Side-chain replacements in a minibinder for an NADPH-dependent FMN reductase-like protein

The target is an NADPH-dependent FMN reductase-like domain-containing protein from Chloroflexota.

Target sequence: MTRILGINGSIRPRSSADRALQFTLKALEANGAQCETFEIGSLPLLDGRPEDQYPAAVGAWRAACSAADGFVIAVPSYHGAMPGGLKNALDFIDLPHAGGKPFAIIGIAGGDAEPPVTDVVRVMRHIGAVAAVPDVVISRASNHWGAGDEPANAGVKIAIAKVAEGLVALAVLRAAGQLPEP

Starting binder, the initial template: MLKLTKEEKKFLKENFGLTINEEKGTVTFEFPMYDADGNLKKAKDTMPEEGISEFIEYYLAFKELFK

In silico complex, binder last:
């Protein structure tokens, strides 16, 4: 079973990012993925303490990433960048946890969602993850995603469906050992 | 610094949007994204090629997958 790990980059439940994430997870599941999430708000700050002094949540986060065949990350714009909590979560993982694994980013913001998407792509690629499917940028989100659980815009629905199909296809190859190892 | 063949440069560009500037020691990554209307657009990012040989060799390994 191909596992995809979903991350609400806003941390806030029921945020626009969380709703975009949940909709995308349904599209991934419709393509045959087993989706799981991890609450990154449970993580401490990476502050240079000895590894044995971090709470168990850090080990659980790394294990969840290691078990995944691919990632989907929903990200809002905080001051034109990714939220600090998401960056902190990503700071705890590296090549052993995410290397060689495909990912997709769903950016959603009241203003311009492209900068935080570019931010996360840069970080994921540096960790060794594979940027091989398009991302989604939902700028001016109130025009495209109201208060509900589904986007109001057919273009958004189509974009997410295409990204989900592509991400699952790559994750299947990763799970089968058919993608190059970093 | 890796010497890349013309074929390798073409493969990296066509399949991963990767352009290496060997003189500057940078990698430019062009990647697609869908906007809210469903239109496919491209963004790009340029970064130092720290560890570039390992990075490039990793992506070139995909050539065997695409044969």
């Amino acid at each position: 079973m191909t596992r995809i790990l979903g991350i609400n980059g806003s941390i806030r439940p029921r945020s626009s990012a969380d709703r975009a994430l949940q909709f995308t997870l349904k599209a991934l599941e419709a393509n045959g993925a087993q989706c799981e999430t991890f609450e990154i708000g449970s993580l401490p700050l990476l502050d240079g303490r000895p590894e044995d002094q971090y709470p168990a949540a850090v080990g659980a986060w790394r294990a969840a990433c290691s078990a995944a065949d691919g990632f989907v990350i929903a990200v809002p714009s905080y001051h034109g960048a990714m939220p600090g909590g998401l960056k902190n979560a990503l700071d705890f993982i590296d090549l052993p946890h995410a290397g060689g694994k495909p990912f997709a980013i769903i950016g959603i913001a009241g203003g311009d969602a492209e900068p935080p998407v570019t931010d996360v792509v840069r970080v994921m690629r540096h960790i060794g993850a594979v940027a091989a499917v398009p991302d989604v940028v939902i700028s001016r989100a109130s025009n495209h995603w109201g208060a509900g659980d589904e986007p109001a815009n057919a273009g958004v629905k189509i974009a997410i469906a295409k990204v989900a199909e592509g991400l699952v296809a790559l994750a299947v190859l990763r799970a089968a050992g058919q993608l190059p190892e970093p | 610094m890796l010497k890349l063949t013309k074929e390798e440069k073409k493969f990296l560009k066509e399949n991963f949007g990767l352009t290496i500037n060997e003189e500057k020691g940078t990698v430019t990554f062009e990647f697609p994204m869908y906007d809210a209307d469903g239109n496919l657009k491209k963004a790009k990012d340029t970064m130092p090629e720290e560890g570039i040989s390992e990075f490039i060799e990793y992506y070139l390994a995909f050539k065997e997958l695409f044969k």

All structures and binding effects described here are predicted by computation, and none has been measured.

The first mutant carries Y34W and L65Q. Binder Y34 lies against target P134, A159, K162 and V163 and pairs its backbone with target D135 and V137, while L65 grazes target Q178 and L179. The predicted effect is negative. No reliable pose emerges, so crowding by tryptophan is only a possibility.

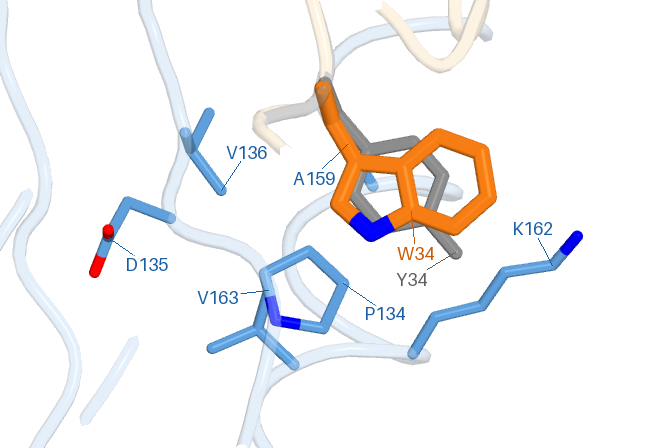
Y34W near target P134, A159 and K162, with the old side chain gray, the new one orange and target residues blue. The close-ups each come from a single predicted structure, whose polar contacts are dashed; the text goes by what most predictions agree on, which may be fewer bonds.

A36Y and D45Q alter a loop alanine whose backbone hydrogen-bonds to target V137, N153 and V156, and an aspartate that forms a salt bridge with target R122. The calculation disfavors the pair and leaves its placement uncertain. Bulk in the loop or the lost charge could be responsible.

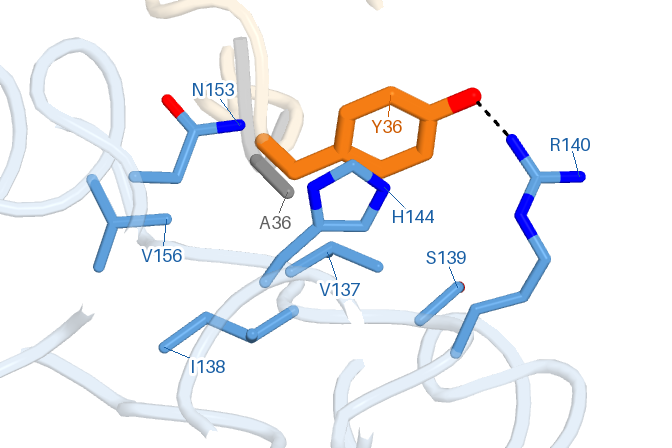
A36Y near target V137, H144, N153 and V156.

F31I and F55N replace a strand phenylalanine resting on target T118 and V121 and a helical one skimming target R125. The modelled interface improves, and this mutant becomes the template. I31 keeps both partners, and N55 lightly touches target R125 and G128. Isoleucine may fit the target helix more comfortably, but neither replacement is tested alone.

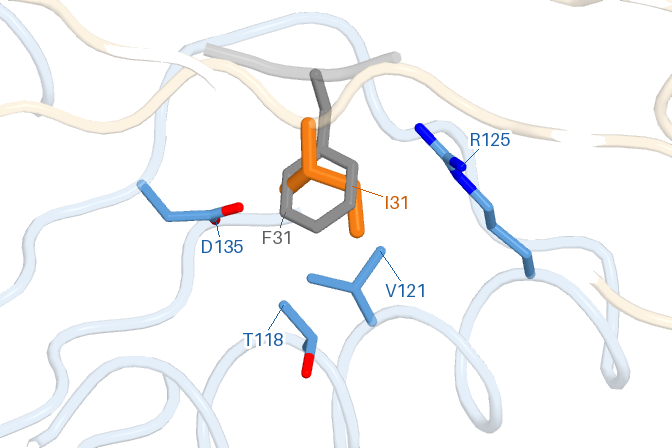
F31I beside target T118 and V121.

F29G, G38N and Y59L come next. F29 leans on target R125, G38 grazes target G155, and Y59 meets target V130 and hydrogen-bonds to the backbone of target A131. The set is predicted to stabilize the complex, and all three enter the template. N38 reaches target G155 and I158 and hydrogen-bonds to target K162, L59 retains target V130, and binder E30 and N55 gain hydrogen bonds. These additions may outweigh the lost ring contact and tyrosine bond.

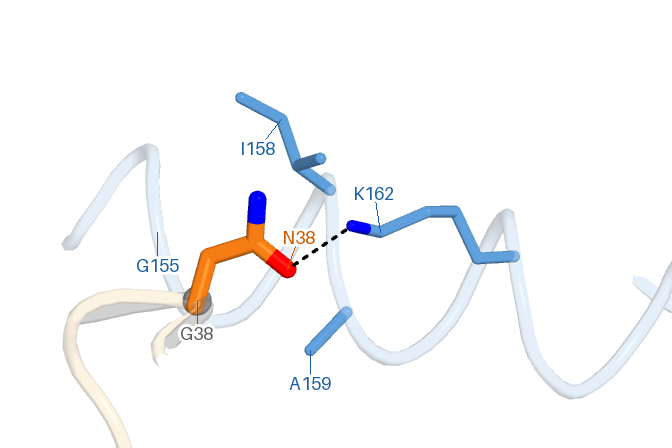
G38N with target G155, I158 and K162.

Another mutant combines I31Y, M33I and N38G. I31 contacts target T118 and V121, M33 lies across target E114, D135 and V137, and N38 bonds to target K162. The predicted effect is strongly negative. With no dependable pose, the cause is unclear, though reshaping two strand residues while removing the asparagine could plausibly upset the fit.

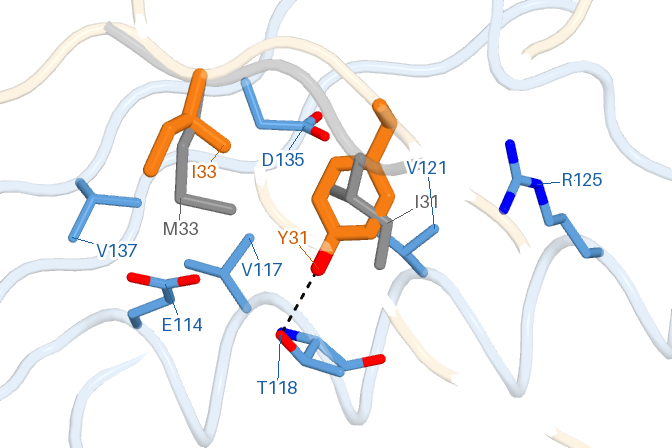
M33I and I31Y near target E114, T118, V121 and D135.

G51T changes a loop glycine that just reaches target H126. The modelled interface deteriorates. T51 gains packing and a backbone hydrogen bond with that histidine, while binder Y58 loses its bond to target R174. The loop may need glycine's flexibility to position the following helix.

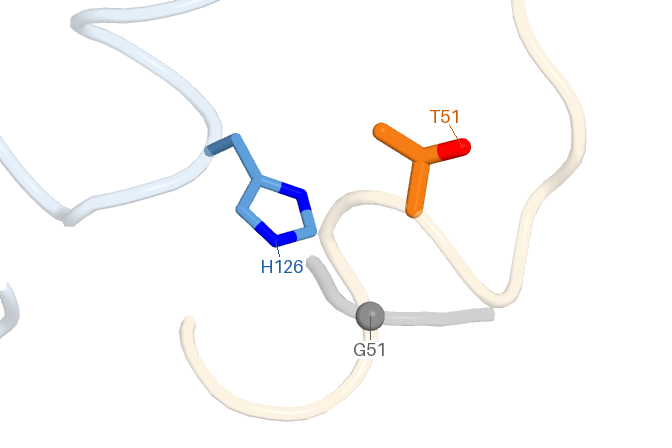
G51T beside target H126.

N38M, E50L and N55Y replace three polar residues. N38 bonds to target K162, E50 skims target H126, and N55 bonds to the backbone of target R125 and H126. This mutant is disfavored by the calculation. M38 packs more widely without the hydrogen bond, L50 makes no lasting contact, and Y55 bonds to the backbone of target A129 instead. Binder A36 loses its backbone bonds, suggesting that the extra packing displaces its loop.

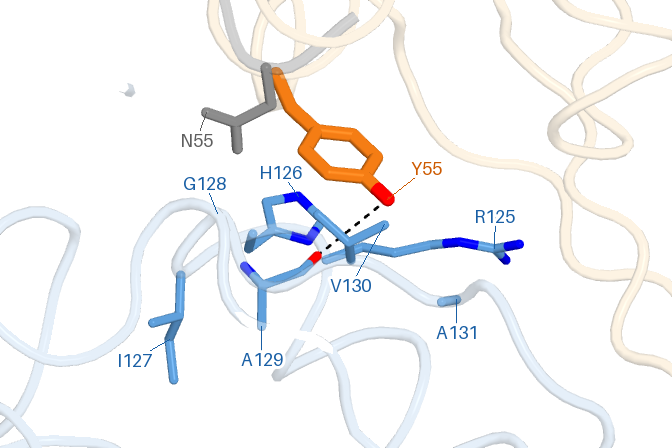
N55Y near target R125, G128 and A129.

G29F restores the starting phenylalanine where glycine hardly reaches target R125. The predicted effect is positive, and F29 joins the template. The ring again rests on the arginine, and binder M47 gains target H126. Aromatic packing on arginine seems worth more than the binder E30 backbone bond that disappears, so the earlier gain probably came despite F29G.

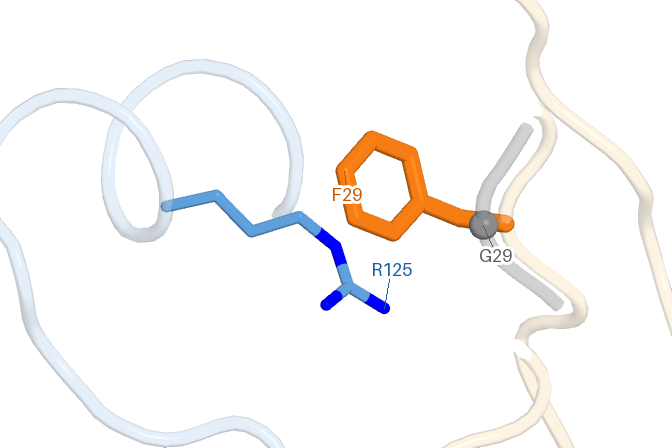
G29F beside target R125.

A36S and F62Y alter the backbone-bonded alanine beside target H144 and a helical phenylalanine on target P180. Together they are predicted to destabilize the complex. S36 keeps only its bond to target V156, Y62 shifts to target V130, A132 and L179, and binder N55 and Y58 lose hydrogen bonds. Losses in either region could explain the result.

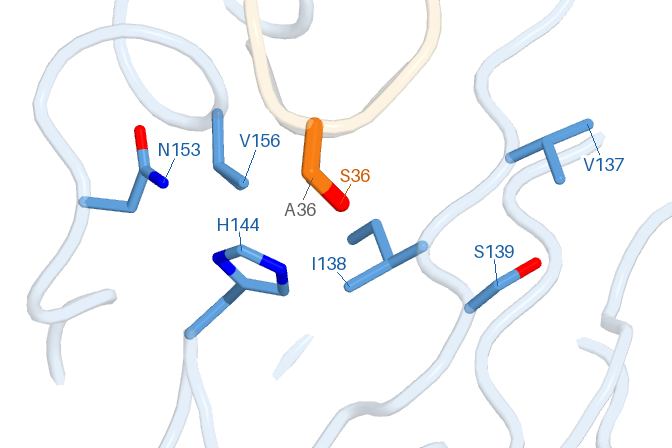
A36S with target V137, H144, N153 and V156.

I31W, K41N and A61W involve the isoleucine on target T118 and V121, a lysine with no regular partner, and an alanine on target P180. The calculation disfavors this mutant. W31 adds target R125 and a hydrogen bond to target D135, and W61 spreads along target G177 to P180. Binder L40 and A43 lose their packing, however, so the large rings may disturb how the binder sits.

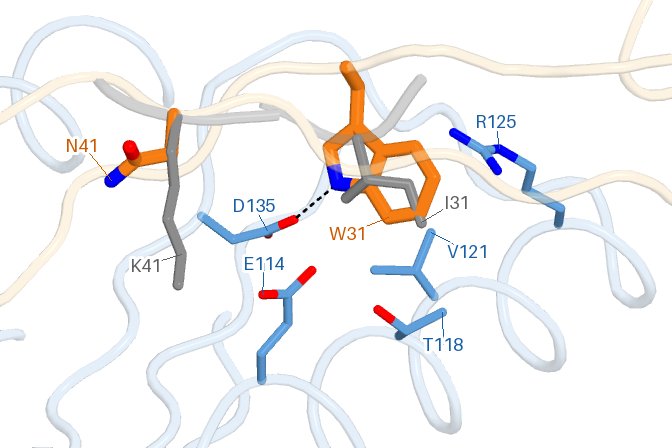
I31W and K41N with target T118, V121, R125 and D135.

A36L, L40V and Y58F are made together. A36 bonds through its backbone, L40 touches target P134, and Y58 lies against target G100 and P180 to P182, hydrogen-bonding to target R174 and the P180 backbone. The modelled interface deteriorates sharply. F58 keeps the packing but lacks the hydroxyl for those bonds, L36 loses its backbone bonds, and V40 scarcely reaches its partner. Lost hydrogen bonding is a likely cause.

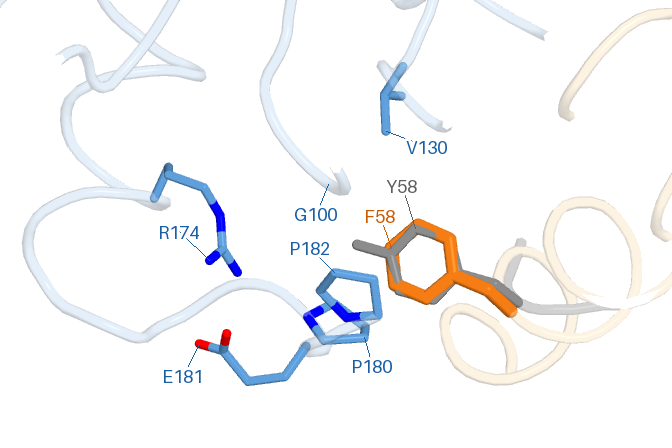
Y58F near target G100, R174 and P180.

L18W and Y58M change a leucine at the edge of target R125 and the same hydrogen-bonded tyrosine. The calculation strongly disfavors them. W18 remains peripheral, while M58 keeps much of the packing but neither bond. This again suggests that hydrophobic contact cannot stand in for the tyrosine hydroxyl.

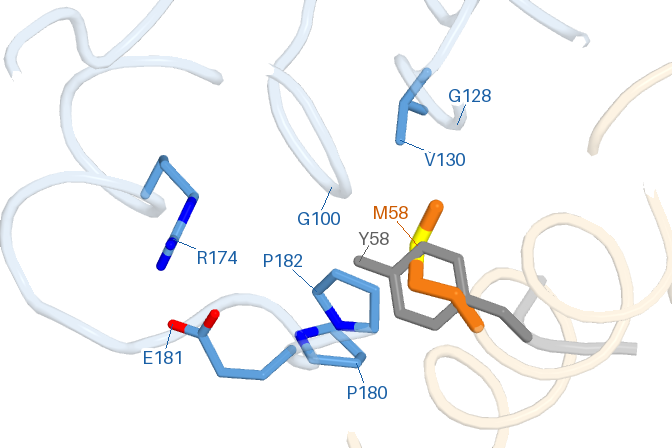
Y58M near target V130, R174 and P180.

Y34E and D45Y replace the tyrosine over target P134, A159, K162 and V163 and the aspartate paired with target R122. They are predicted to destabilize the complex greatly, and no trustworthy pose results. Putting a charge on a largely nonpolar patch and removing a salt bridge could both be costly.

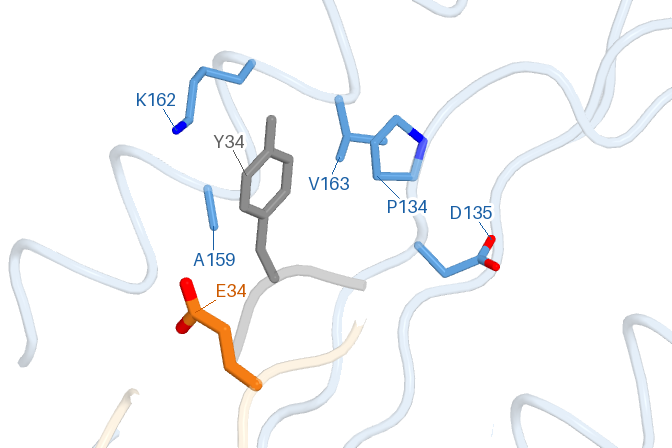
Y34E, overlaid on the template's pose, near target P134, K162 and V163.

L18Y and Y34L revisit the leucine skimming target R125 and the tyrosine on that nonpolar patch. Here the predicted effect is strongly negative. Y18 now rests on the arginine, and L34 preserves the backbone pairing but falls short of target V163, while binder L40 loses target P134. Tyrosine's reach may be needed to fill this site.

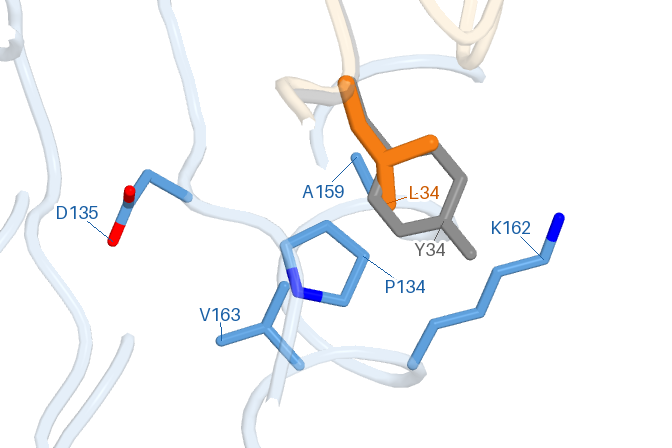
Y34L with target P134, A159, K162 and V163.

D35M and D45E replace two aspartates, the former grazing target V137 and A159, the latter bridging to target R122. The modelled interface deteriorates severely, leaving no reliable contacts to interpret. Since glutamate keeps the charge, side-chain length may matter at binder position 45, or D35 may help shape the adjoining turn.

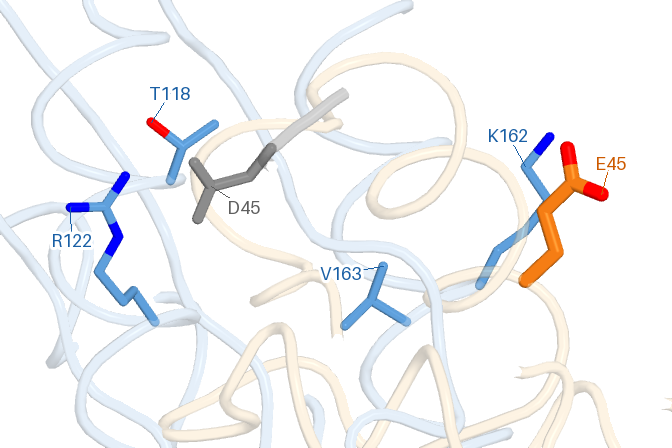
D45E, overlaid on the template's pose, near target T118 and R122.

E50D shortens a loop residue in marginal contact with target H126. The predicted effect is about neutral, and the template keeps E50. D50 is just as peripheral and has the same charge, which probably explains the tolerance.

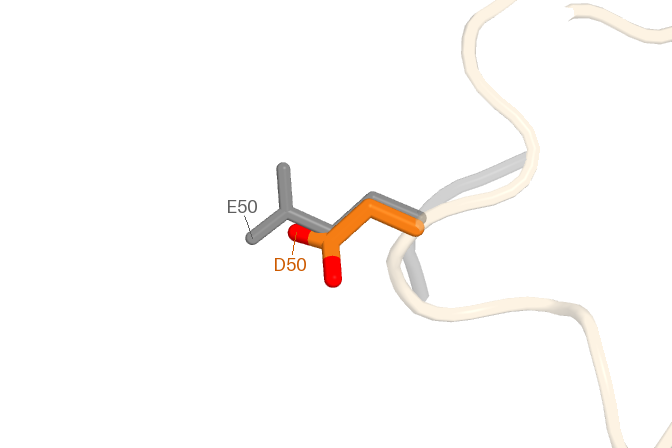
E50D, with no target residue close enough to draw.

P32L, L40A and M47W alter two residues on target P134 and a methionine against target R122 and H126. The combination is heavily disfavored by the calculation. L32 and W47 keep their partners, but A40 loses contact, and binder I52 and N55 lose interactions with target H126. The shortened leucine or crowding by tryptophan may contribute, as may the loss of proline's rigidity.

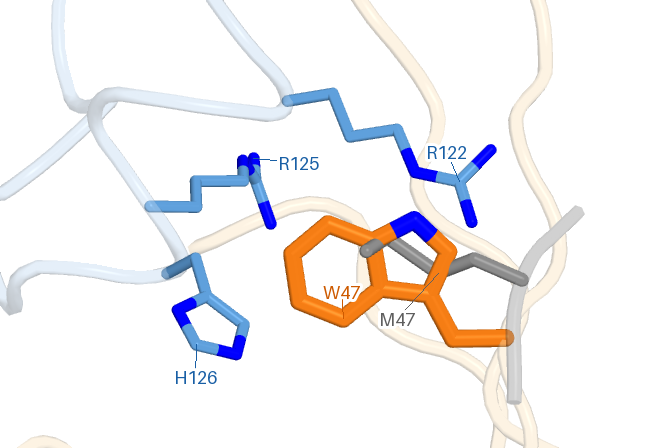
M47W beside target R122, R125 and H126.

A36G and I52K change the alanine against target H144 and an isoleucine against target H126. A large destabilization of the complex is predicted. G36 keeps its bonds to target V137 and V156 but leaves target H144 and N153, K52 finds no stable partner, and binder M47 and N55 also lose target H126. Both histidines seem to prefer nonpolar neighbors at these positions, though the two effects cannot be separated.

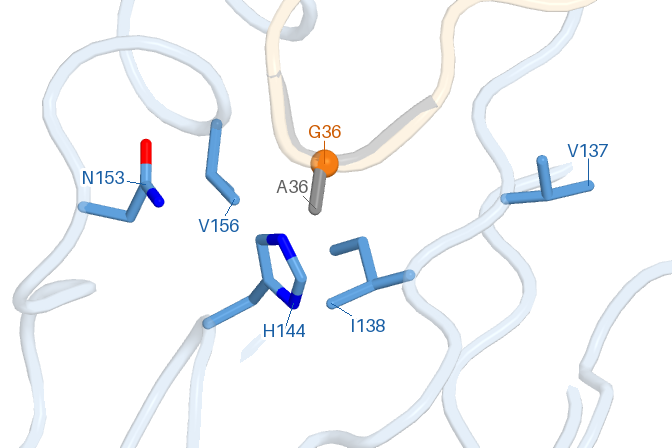
A36G with target V137, H144, N153 and V156.

The best design in the series is the template left by G29F. It differs from the start by F31I, G38N, F55N and Y59L, is strongly favored over it by the calculation, and has a confidently modelled interface.

Final binder: MLKLTKEEKKFLKENFGLTINEEKGTVTFEIPMYDADNNLKKAKDTMPEEGISENIEYLLAFKELFK

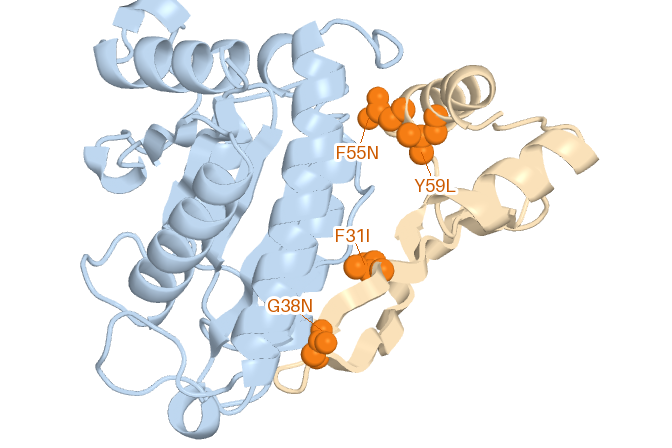
The final complex, with the target pale blue, the binder pale orange and side chains that differ from the start as orange spheres.

The predictions favor a binder strand that pairs with target D135 and V137 through the backbones of P32 and Y34. Around it they favor a compact hydrophobic I31, methionine at 33, tyrosine at 34, a small A36 that preserves the loop's backbone bonds, an N38 amide for target K162 and L40 over target P134. Along the target helix, the preferred binder offers aromatic F29 to R125, acidic D45 to R122, nonpolar M47 and I52 to H126, and N55 to the backbone. Binder Y58 supplies both a ring for the target's proline-rich tail and a hydroxyl for target R174.

The calculations argue against large aromatics at binder position 31, glycine at 29, threonine at 51, and the replacements tried for Y34, A36, D45 and Y58. Apart from those at 29 and 51, these preferences are inferred from combined replacements. In general, the predictions disfavor added packing that comes at the expense of existing hydrogen bonds.